A cysteine, the only one in the binding site, lay in a loop of the target, the Metanogen output domain-containing protein from Syntrophoarchaeum, of which the sequence shown may be a single domain. The site also took in further loops and a helix rich in glutamate. The binder was an antibody Fv, with VH and VL each numbered sequentially. All structures and binding outcomes described here came from computation, and none from experiment.

Target sequence: MERSRRFAREWRSIGLAKRMKWRQEKGDGMVSLITAKIVEAFGENGLDVLSAAYEEKGEEDGSKIAESLNIERADLHSAVSVIEALCIIFGIDSNFKEEGGRMTLKLDACPFEYILTLYRESLCIYYVQGLVHAINPCVKVKIVKKICEGGDHCLFQFTLSSDENASDRV

Starting design: VH: QVQLQETGGGLVQPGASMKLSCKASGFLLRKYHMYWVRQRPGQGLEWVAWISPLGKVADYNDKVKGRATITRDTSSNTAYLQMSSLTSEDTAVYYCARNDGGFLYWGQGTTVTVSS VL: DIVLTQTPLTLPVSPGQRATISCRASQSLLSSGENFLQWYQQKPGQPPKLLVYWATNLQSGVPARFSGSGSGTDFTLTIHPVEPEDFATYFCQQSLLMRLTFGGGTKLEIK

Predicted starting complex, target first:
């Protein structure tokens, strides 16, 4: 009883970001295990399914954020702002810079570090692609530095490029 | 080959409803913003509606808002435009187009004629 | 909404000459170093054909005699030399806002 009440007081007193991070660490273990088991069982076919699922979830979340923010512009900045909004929701500091048709976004913590840690694959890129593609499918995403690979931050680069060979997606 | 095929046009009476179809082939409809664009006889191009890749968000030209609905069906890879309370001002060729940072792929169009 | 004003409405030219079509936007189309402006060609009974995307990028398969230029609010499509198959109507279109708008069109006519 005393320990339960103390835990509840400590839980209420910590910041939103720490509560959400704790929930991720304790609540997302099953997703990471399922992800690993699927790839163990099905190899590249399993990875393809997972990549598509993460991209679909990114598109869904990005569409919801875009609707909530009343995003009307299809430019690079608006697409990247979906990611920044997500970081605000999770209490993660974010910094972006815009130079000559390129944007870089620095994140001091990974919103999906469970997925990256367990898998040693960059599945987060598919989720991030989904987020920005909810706004503009011509946004190209590149991860230059990753926390899950030993970096002290994640660094994303975003550019606009028209894919005239879009049929290769079928 | 990426292709779009509109169907569902024809002669309709004022006040009636219509449902246009846009069958997509060569790509997954759920990956793109899809647009309906119309062209009245002898006139320019006018955006009618768009739908997000997952169909969660849609928007409409003010001239059709309240009487138009854009939807999609991923199982048939088809987008739809429904409009009600048609008037002679809705007489046009209706195109569907895939948004790729520009409209590289258009259908051939389907003609809707609203006459008394 | 962004209003696009094309000039001229009709442009008589002879084959071999230069054609210059203007599109003016009611607000800047420039964001992150990219101008969200397209040019289309349309012949009667056909859907529009993409010529130029993002103001200056020539679509694959479009002849080099077509070029786009401009930035911000003022954009130009240039055809040089005009060929007989180029007589058509040309539209500019902005894609900065998801609520897309088109210019009123410029009809390129044989002199």
């Amino acid at each position: 009883m005393e320990r339960s009440r103390r835990f509840a007081r400590e839980w209420r007193s910590i910041g939103l970001a720490k509560r959400m991070k704790w929930r991720q660490e304790k609540g997302d273990g099953m997703v990471s295990l399922i992800t690993a088991k699927i790839v163990e069982a099905f190899g590249e076919n399993g990875l393809d399914v997972l990549s598509a699922a993460y991209e679909e979830k990114g598109e869904e979340d990005g569409s919801k954020i875009a609707e909530s923010l009343n995003i009307e512009r299809a430019d690079l900045h608006s697409a990247v702002s979906v990611i920044e909004a997500l970081c605000i929701i999770f209490g993660i500091d974010s910094n972006f810079k815009e130079e000559g048709g390129r944007m870089t976004l620095k994140l001091d913590a990974c919103p999906f570090e469970y997925i990256l840690t367990l898998y040693r694959e960059s599945l987060c890129i598919y989720y991030v692609q989904g987020l920005v593609h909810a706004i503009n499918p011509c946004v190209k995403v590149k991860i230059v530095k990753k926390i899950c690979e030993g970096g002290d931050h994640c660094l994303f680069q975003f550019t606009l490029s028209s894919d005239e060979n879009a049929s290769d997606r079928v | 080959q990426v292709q779009l095929q509109e169907t569902g046009g024809g002669l309709v009476q004022p006040g009636a409803s219509m449902k246009l179809s846009c069958k997509a082939s060569g790509f997954l409809l759920r990956k793109y913003h899809m647009y309906w664009v119309r062209q009245r006889p002898g006139q320019g191009l006018e955006w009618v509606a768009w739908i997000s890749p997952l169909g969660k968000v849609a928007d409409y030209n003010d001239k059709v808002k309240g009487r138009a609905t854009i939807t999609r069906d991923t199982s048939s890879n088809t987008a739809y435009l429904q409009m009600s309370s048609l008037t002679s001002e809705d007489t046009a060729v209706y195109y569907c187009a895939r948004n790729d940072g520009g409209f590289l792929y258009w259908g051939q169009g389907t003609t809707v004629t609203v006459s008394s | 909404d962004i209003v696009l004003t094309q000039t001229p409405l009709t442009l008589p030219v002879s084959p071999g000459q230069r054609a210059t079509i203007s599109c003016r936007a009611s607000q800047s189309l420039l964001s992150s170093g990219e101008n969200f402006l397209q040019w289309y060609q349309q012949k009667p009974g056909q859907p529009p054909k993409l010529l130029v995307y993002w103001a200056t990028n020539l679509q694959s398969g479009v002849p080099a005699r077509f070029s786009g230029s401009g930035s911000g609010t003022d954009f130009t499509l240039t055809i040089h030399p005009v060929e007989p198959e180029d007589f058509a109507t040309y539209f500019c279109q902005q894609s900065l806002l998801m609520r897309l708008t088109f210019g009123g069109g410029t009809k390129l006519e044989i002199k």

At the start, VH lay against target Glu55, Glu59, Glu60, Ala134 and Ile135. VL covered the target loop from Glu72 to Asp75 and the patch formed by Cys138 and Leu160 to Ser162. Each mutant was made from, and compared with, the best design so far.

In the first mutant, VL p.Glu34Gln and VL p.Trp54Leu together likely disfavored complex formation. In CDR-L1, Gln34 packed on target Leu160 just as the glutamate had. In CDR-L2, Trp54 had spread across target Cys138, Leu160, Ser161 and Ser162, whereas leucine only grazed Ser162, and the pose shifted. Losing the broad indole ring was the more plausible cause, although the changes were not separated. The starting design was retained.

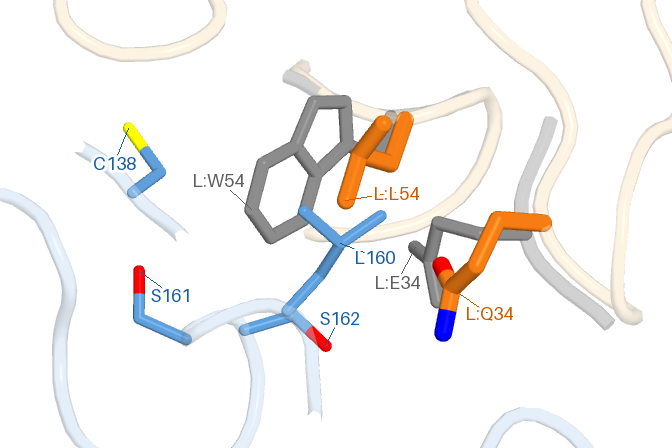
VL p.Trp54Leu and VL p.Glu34Gln are shown with target Cys138, Leu160, Ser161 and Ser162, with old side chains in gray, new ones in orange and target residues in blue. Each close-up shows one of several predicted models, with close polar atoms joined by dashes; the text follows the consensus of the predictions, so the two can differ.

Once VL p.Leu96Tyr was in the sequence, predicted affinity was far lower. Leu96, in CDR-L3, had packed on target Arg73 and Asp75 while its backbone hydrogen-bonded to that of Ala74. The mutant could not be placed on the target with confidence, so its contacts were unknown. A long, rigid ring may not have fitted where the two backbones ran so close. Leucine was kept.

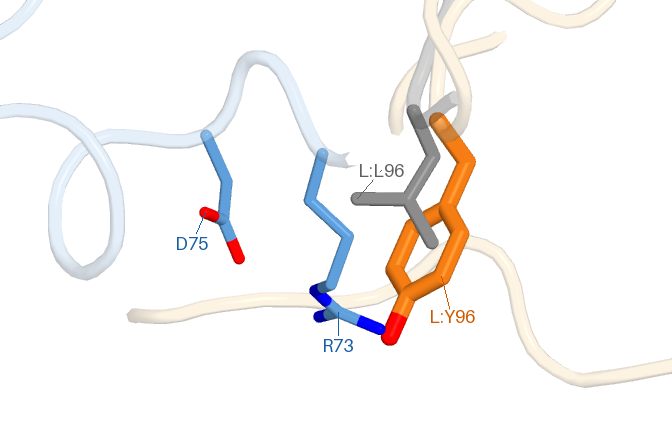
VL p.Leu96Tyr is overlaid on the earlier design's pose, beside target Arg73 and Asp75.

The CDR-H1 pair VH p.Arg30Tyr and VH p.Lys31His probably made no difference to binding. Arg30 had only brushed target Glu59, and tyrosine found no stable partner. Lys31 had formed a salt bridge with target Glu55, while histidine instead packed on target Arg169 and met it in a backbone hydrogen bond. The new contacts may have offset the lost bridge, or neither may have mattered much. The pair was not carried forward.

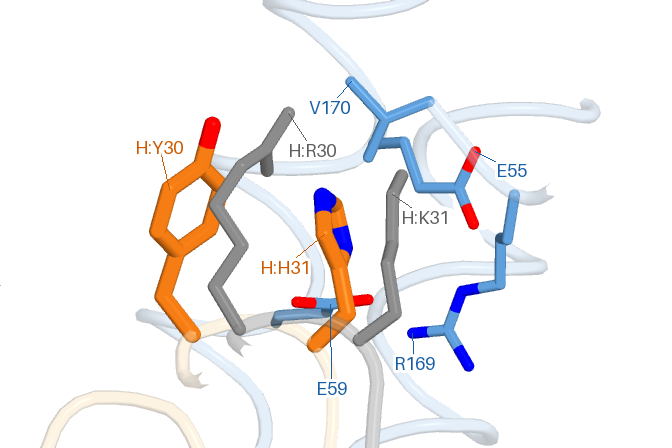
VH p.Lys31His and VH p.Arg30Tyr are shown with target Glu55, Glu59, Arg169 and Val170.

The binder was next altered by VH p.Leu54Phe and VH p.Gly102Arg. Its modelled grip on the target was thereby tightened. In CDR-H2, Leu54 had rested on target Glu59 and Glu60. Phenylalanine lay along Glu55, Glu56 and Glu59 and added a backbone hydrogen bond to Glu59, which VH Ser52 and Gly55 now also engaged. Although glutamate ends in a charge, its methylene groups offer a surface on which a ring can pack.

In CDR-H3, Gly102 had made no lasting contact, but arginine reached target Cys138, Ser162 and Glu164 and hydrogen-bonded to the Ser162 backbone. Its length and positive charge seemed suited to this loop, which carries acidic residues. Elsewhere, VH His33 gained packing on target Pro137, and VL Met98 left target Ile135. Neither change could be credited alone, and both entered the best design so far.

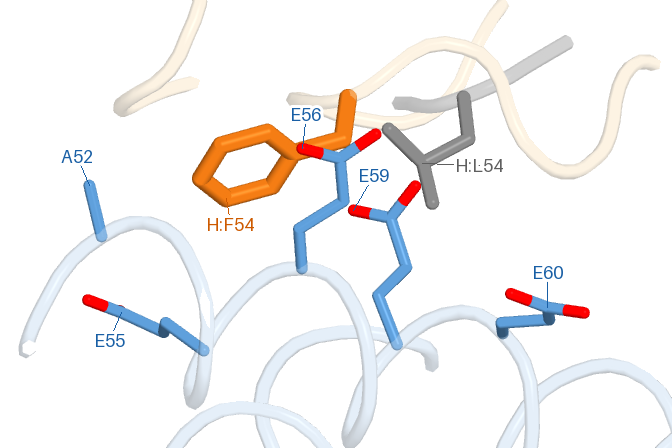
VH p.Leu54Phe is shown with target Ala52, Glu55, Glu56, Glu59 and Glu60.

From what the model said, VH p.Pro53His with VL p.Trp54Asn likely diminished binding by a wide margin. Pro53, in CDR-H2, had only skimmed target Glu59 and His133. Histidine packed on Glu55 and His133, but VH Ser52, Gly55 and Lys56 lost contacts with Glu59. VL Asn54 retained none of the tryptophan's packing from target Cys138 to Ser162. Both mutants lacking this tryptophan had thus fared poorly, which suggested a need for a large ring, though each carried another change. This pair was discarded.

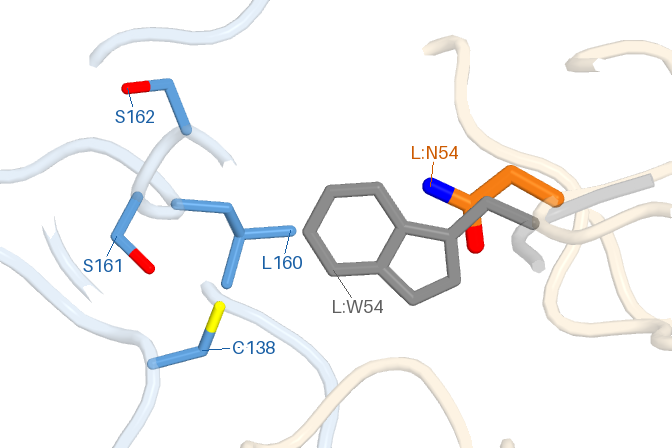
VL p.Trp54Asn is shown with target Cys138, Leu160, Ser161 and Ser162.

With VH p.Lys56Ser, predicted affinity held. This CDR-H2 lysine had packed on target Glu56, Glu59 and Glu60, with a salt bridge to Glu56 and a backbone hydrogen bond to Glu59. Serine preserved the backbone bond, packed on Glu59 and added a hydrogen bond of its own to that residue. The salt bridge therefore appeared replaceable, perhaps because a short polar group served about as well. Lysine remained in the design.

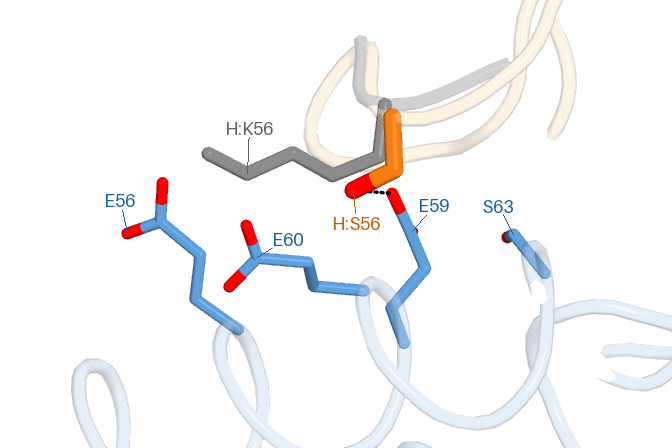
VH p.Lys56Ser is shown with target Glu56, Glu59, Glu60 and Ser63.

The framework change VL p.Tyr53Ile likely left complex formation unaffected. Tyrosine had hydrogen-bonded to the backbone of target Ser162, whereas isoleucine, shorter and lacking a hydroxyl, made no persistent contact. That bond evidently contributed little, possibly because VL Trp54 and VH Arg102 already engaged the same serine. The change was not adopted.

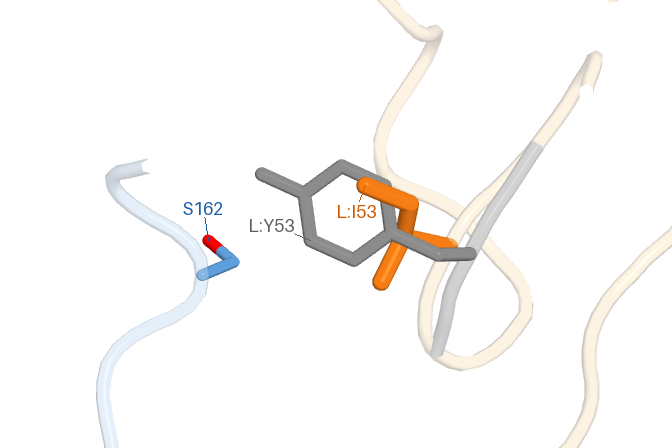
VL p.Tyr53Ile is shown with target Ser162.

Once VH p.His33Phe and VH p.Pro53His were both present, computed affinity was lower. His33, in CDR-H1, had hydrogen-bonded to the backbone of target His133 and packed on Pro137. Phenylalanine, whose ring has no polar atom, was only lightly in touch with His133 and Ala134. VH His53 hydrogen-bonded to target Glu59 and packed on Glu59 and His133, yet VH Ser52, Gly55 and Lys56 again lost contacts with Glu59. That loss recurred in both His53 mutants, hinting that the ring disturbed the seating of CDR-H2. Either change could have been responsible for the outcome, and neither was kept.

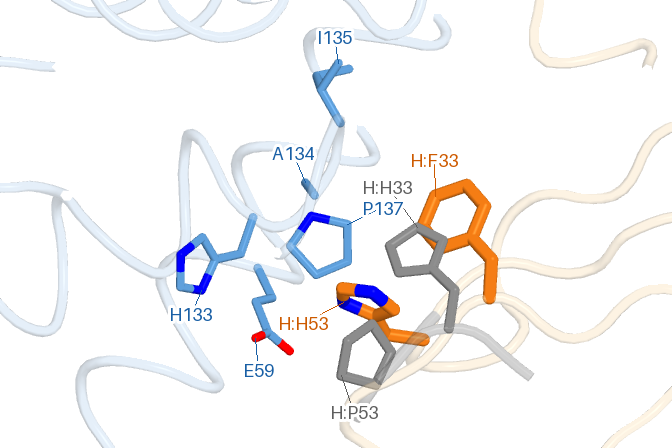
VH p.His33Phe and VH p.Pro53His are shown with target Glu59, His133, Ala134, Ile135 and Pro137.

On its own, VH p.Pro53Ala probably had no effect on binding. In place of proline's marginal contact with target Glu59 and His133, alanine made a backbone hydrogen bond to Glu59, as its free amide NH would allow. The proline ring thus seemed dispensable, but the added bond brought no evident benefit. The best design so far stood.

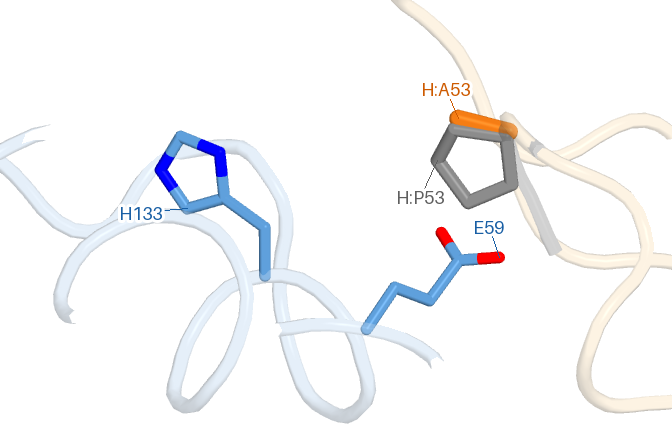
VH p.Pro53Ala is shown with target Glu59 and His133.

The same position was then altered by VH p.Pro53Lys, and the predicted grip on the target was thereby tightened. Lysine made the backbone hydrogen bond to target Glu59 seen with alanine, but also formed a salt bridge with Glu55 and both packed on and hydrogen-bonded to His133. The comparison with alanine pointed to the side chain as the source of the gain. Long, flexible and positively charged, it could apparently link the acidic helix to His133 without costing its neighbors their contacts, as seemed to happen with histidine. This mutant became the best design so far.

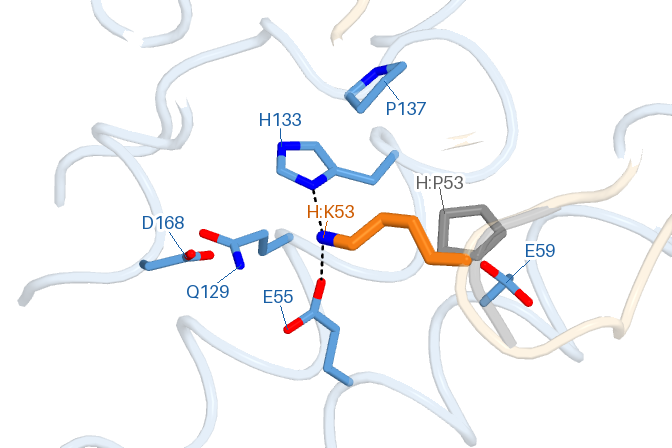
VH p.Pro53Lys is shown with target Glu55, Glu59, Gln129, His133, Pro137 and Asp168.

According to the model, VH p.Gly55Tyr combined with VL p.Phe36Asn likely diminished binding severely. Gly55, in CDR-H2, had made a backbone hydrogen bond to target Glu59, and Phe36, in CDR-L1, had packed on target Asp75 and Leu160. No reliable arrangement of the complex emerged. Tyrosine may have crowded the helix, or asparagine may have been too small and polar to cover Leu160, but the two effects could not be told apart. Both changes were dropped.

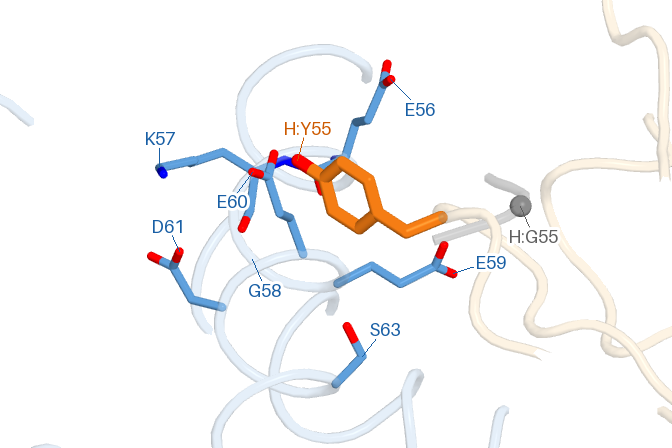
VH p.Gly55Tyr is superposed on the earlier design's pose, with the target stretch from Glu56 to Asp61 and Ser63.

As a result of VL p.Ser32Arg and VL p.Leu97Pro, predicted affinity decreased sharply. In CDR-L1, arginine exchanged the serine's hydrogen bond to target Glu98 for a salt bridge, and packed on His77 and Glu98. In CDR-L3, Leu97 had packed on target Glu72 and Arg73, whereas proline made only glancing contact from Glu72 to Ala74. The flanking VL Leu96 and Met98 lost their packing on target Asp75 and Ile71, respectively, and VH Ser52 no longer packed on Glu59. Proline may have distorted CDR-L3, although a cost from the arginine could not be excluded. The pair was set aside.

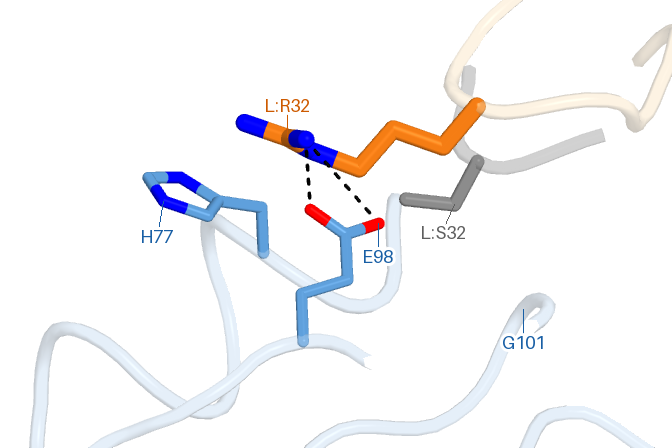
VL p.Ser32Arg is shown with target His77, Glu98 and Gly101.

The single change VL p.Leu96Glu likely disfavored complex formation. Glutamate kept the backbone pairing with target Ala74 and formed a salt bridge with Arg73, but gave up leucine's packing and placed a negative charge near Asp75. VL Ser31 gained a hydrogen bond to Arg73, while VL Ser32 lost its bond to target Glu98. Repulsion and lost packing plausibly outweighed the bridge. Together with the tyrosine mutant, this suggested that a medium-sized, nonpolar side chain best suited a spot flanked by opposite charges. Leucine stayed.

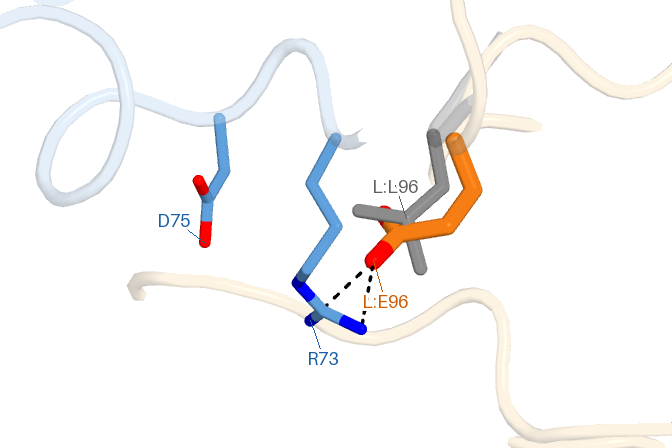
VL p.Leu96Glu is shown with target Arg73 and Asp75.

Once VH p.Lys53Ser and VL p.Tyr53Asn were introduced, expected affinity was lower. VH Ser53 lay at the edge of contact with target His133 and Ala134, without the lysine's bonds to Glu55, Glu59 and His133. VH Lys31 took up a salt bridge with Glu55, and VH His33 moved from target His133 and Pro137 to the Ile135 backbone. VL Asn53 lost the tyrosine's packing on target Ser162. Because isoleucine had been tolerated at that VL position, removal of the lysine was the likelier cause, though it was not tested alone. Neither change was retained.

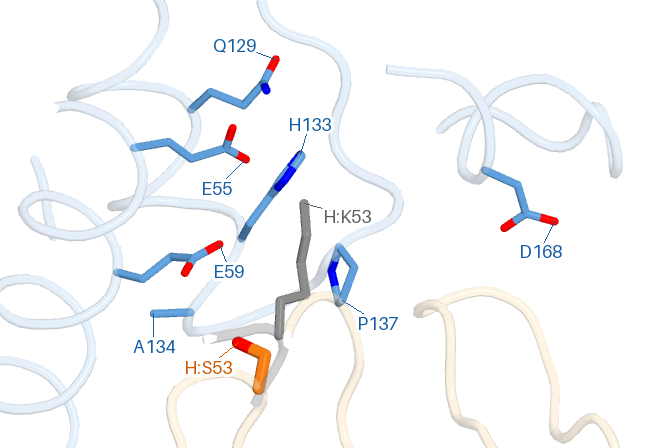
VH p.Lys53Ser is shown with target Glu55, Glu59, Gln129, His133, Ala134, Pro137 and Asp168.

The change VH p.Phe54Tyr probably made no difference to binding. Tyrosine reproduced phenylalanine's packing on target Glu55, Glu56 and Glu59 and its backbone hydrogen bond to Glu59, and added a hydrogen bond to Glu55. That bond may have done little more than replace one to water. Phenylalanine was kept.

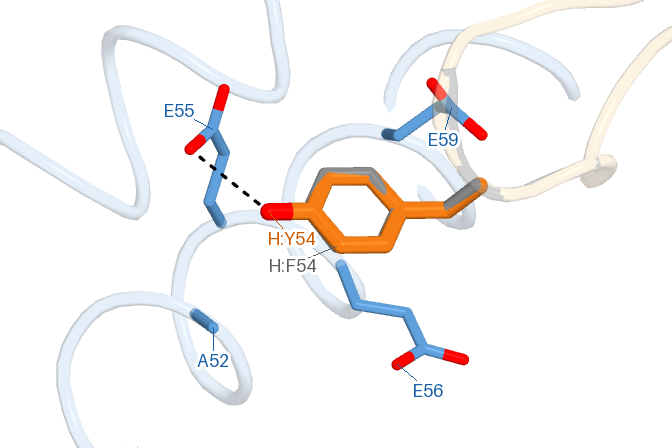
VH p.Phe54Tyr is shown with target Ala52, Glu55, Glu56 and Glu59.

The best design overall carried VH p.Pro53Lys, VH p.Leu54Phe and VH p.Gly102Arg, with VL unchanged. It was predicted to bind far better than the starting design, and its interface was modelled with confidence.

Final design: VH: QVQLQETGGGLVQPGASMKLSCKASGFLLRKYHMYWVRQRPGQGLEWVAWISKFGKVADYNDKVKGRATITRDTSSNTAYLQMSSLTSEDTAVYYCARNDGRFLYWGQGTTVTVSS VL: DIVLTQTPLTLPVSPGQRATISCRASQSLLSSGENFLQWYQQKPGQPPKLLVYWATNLQSGVPARFSGSGSGTDFTLTIHPVEPEDFATYFCQQSLLMRLTFGGGTKLEIK

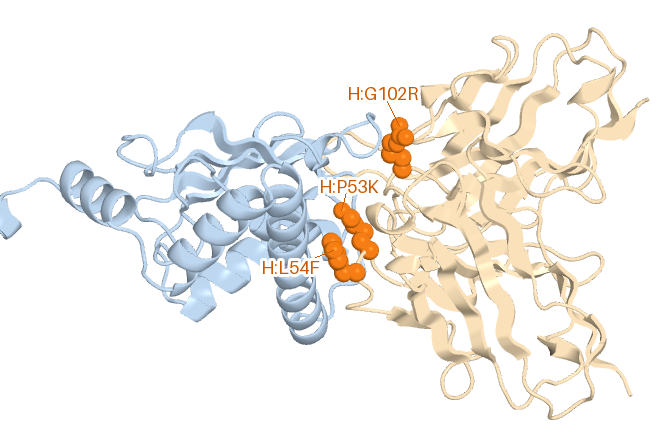
The whole final complex is shown with the target in pale blue, the binder in pale orange and the side chains that differ from the start as orange spheres.

Taken together, the predictions favored a binder that engaged three parts of this target. On the acidic helix, they favored CDR-H2 backbone hydrogen bonds to Glu59, a lysine at VH 53 reaching Glu55 and His133, and either phenylalanine or tyrosine at VH 54. Over Cys138 and Leu160 to Ser162, they favored the broad ring of VL Trp54 and the long, basic VH Arg102, whose benefit was seen only jointly with VH Phe54. Along the target loop from Ile71 to Asp75, they favored the nonpolar VL Leu96, Leu97 and Met98, with backbone pairing to Ala74 and Glu72. VH 30, 31 and 56 and VL 53 tolerated the changes that left predicted binding level.

The clearest things to avoid were tyrosine or glutamate at VL 96. On the weaker evidence of paired changes, the predictions also argued against shrinking VL Trp54 or Phe36, enlarging VH Gly55, replacing the polar ring of VH His33, or placing histidine or serine at VH 53 or proline at VL 97. A new salt bridge or hydrogen bond did not by itself ensure a predicted gain, particularly where packing or neighboring contacts were lost along the way.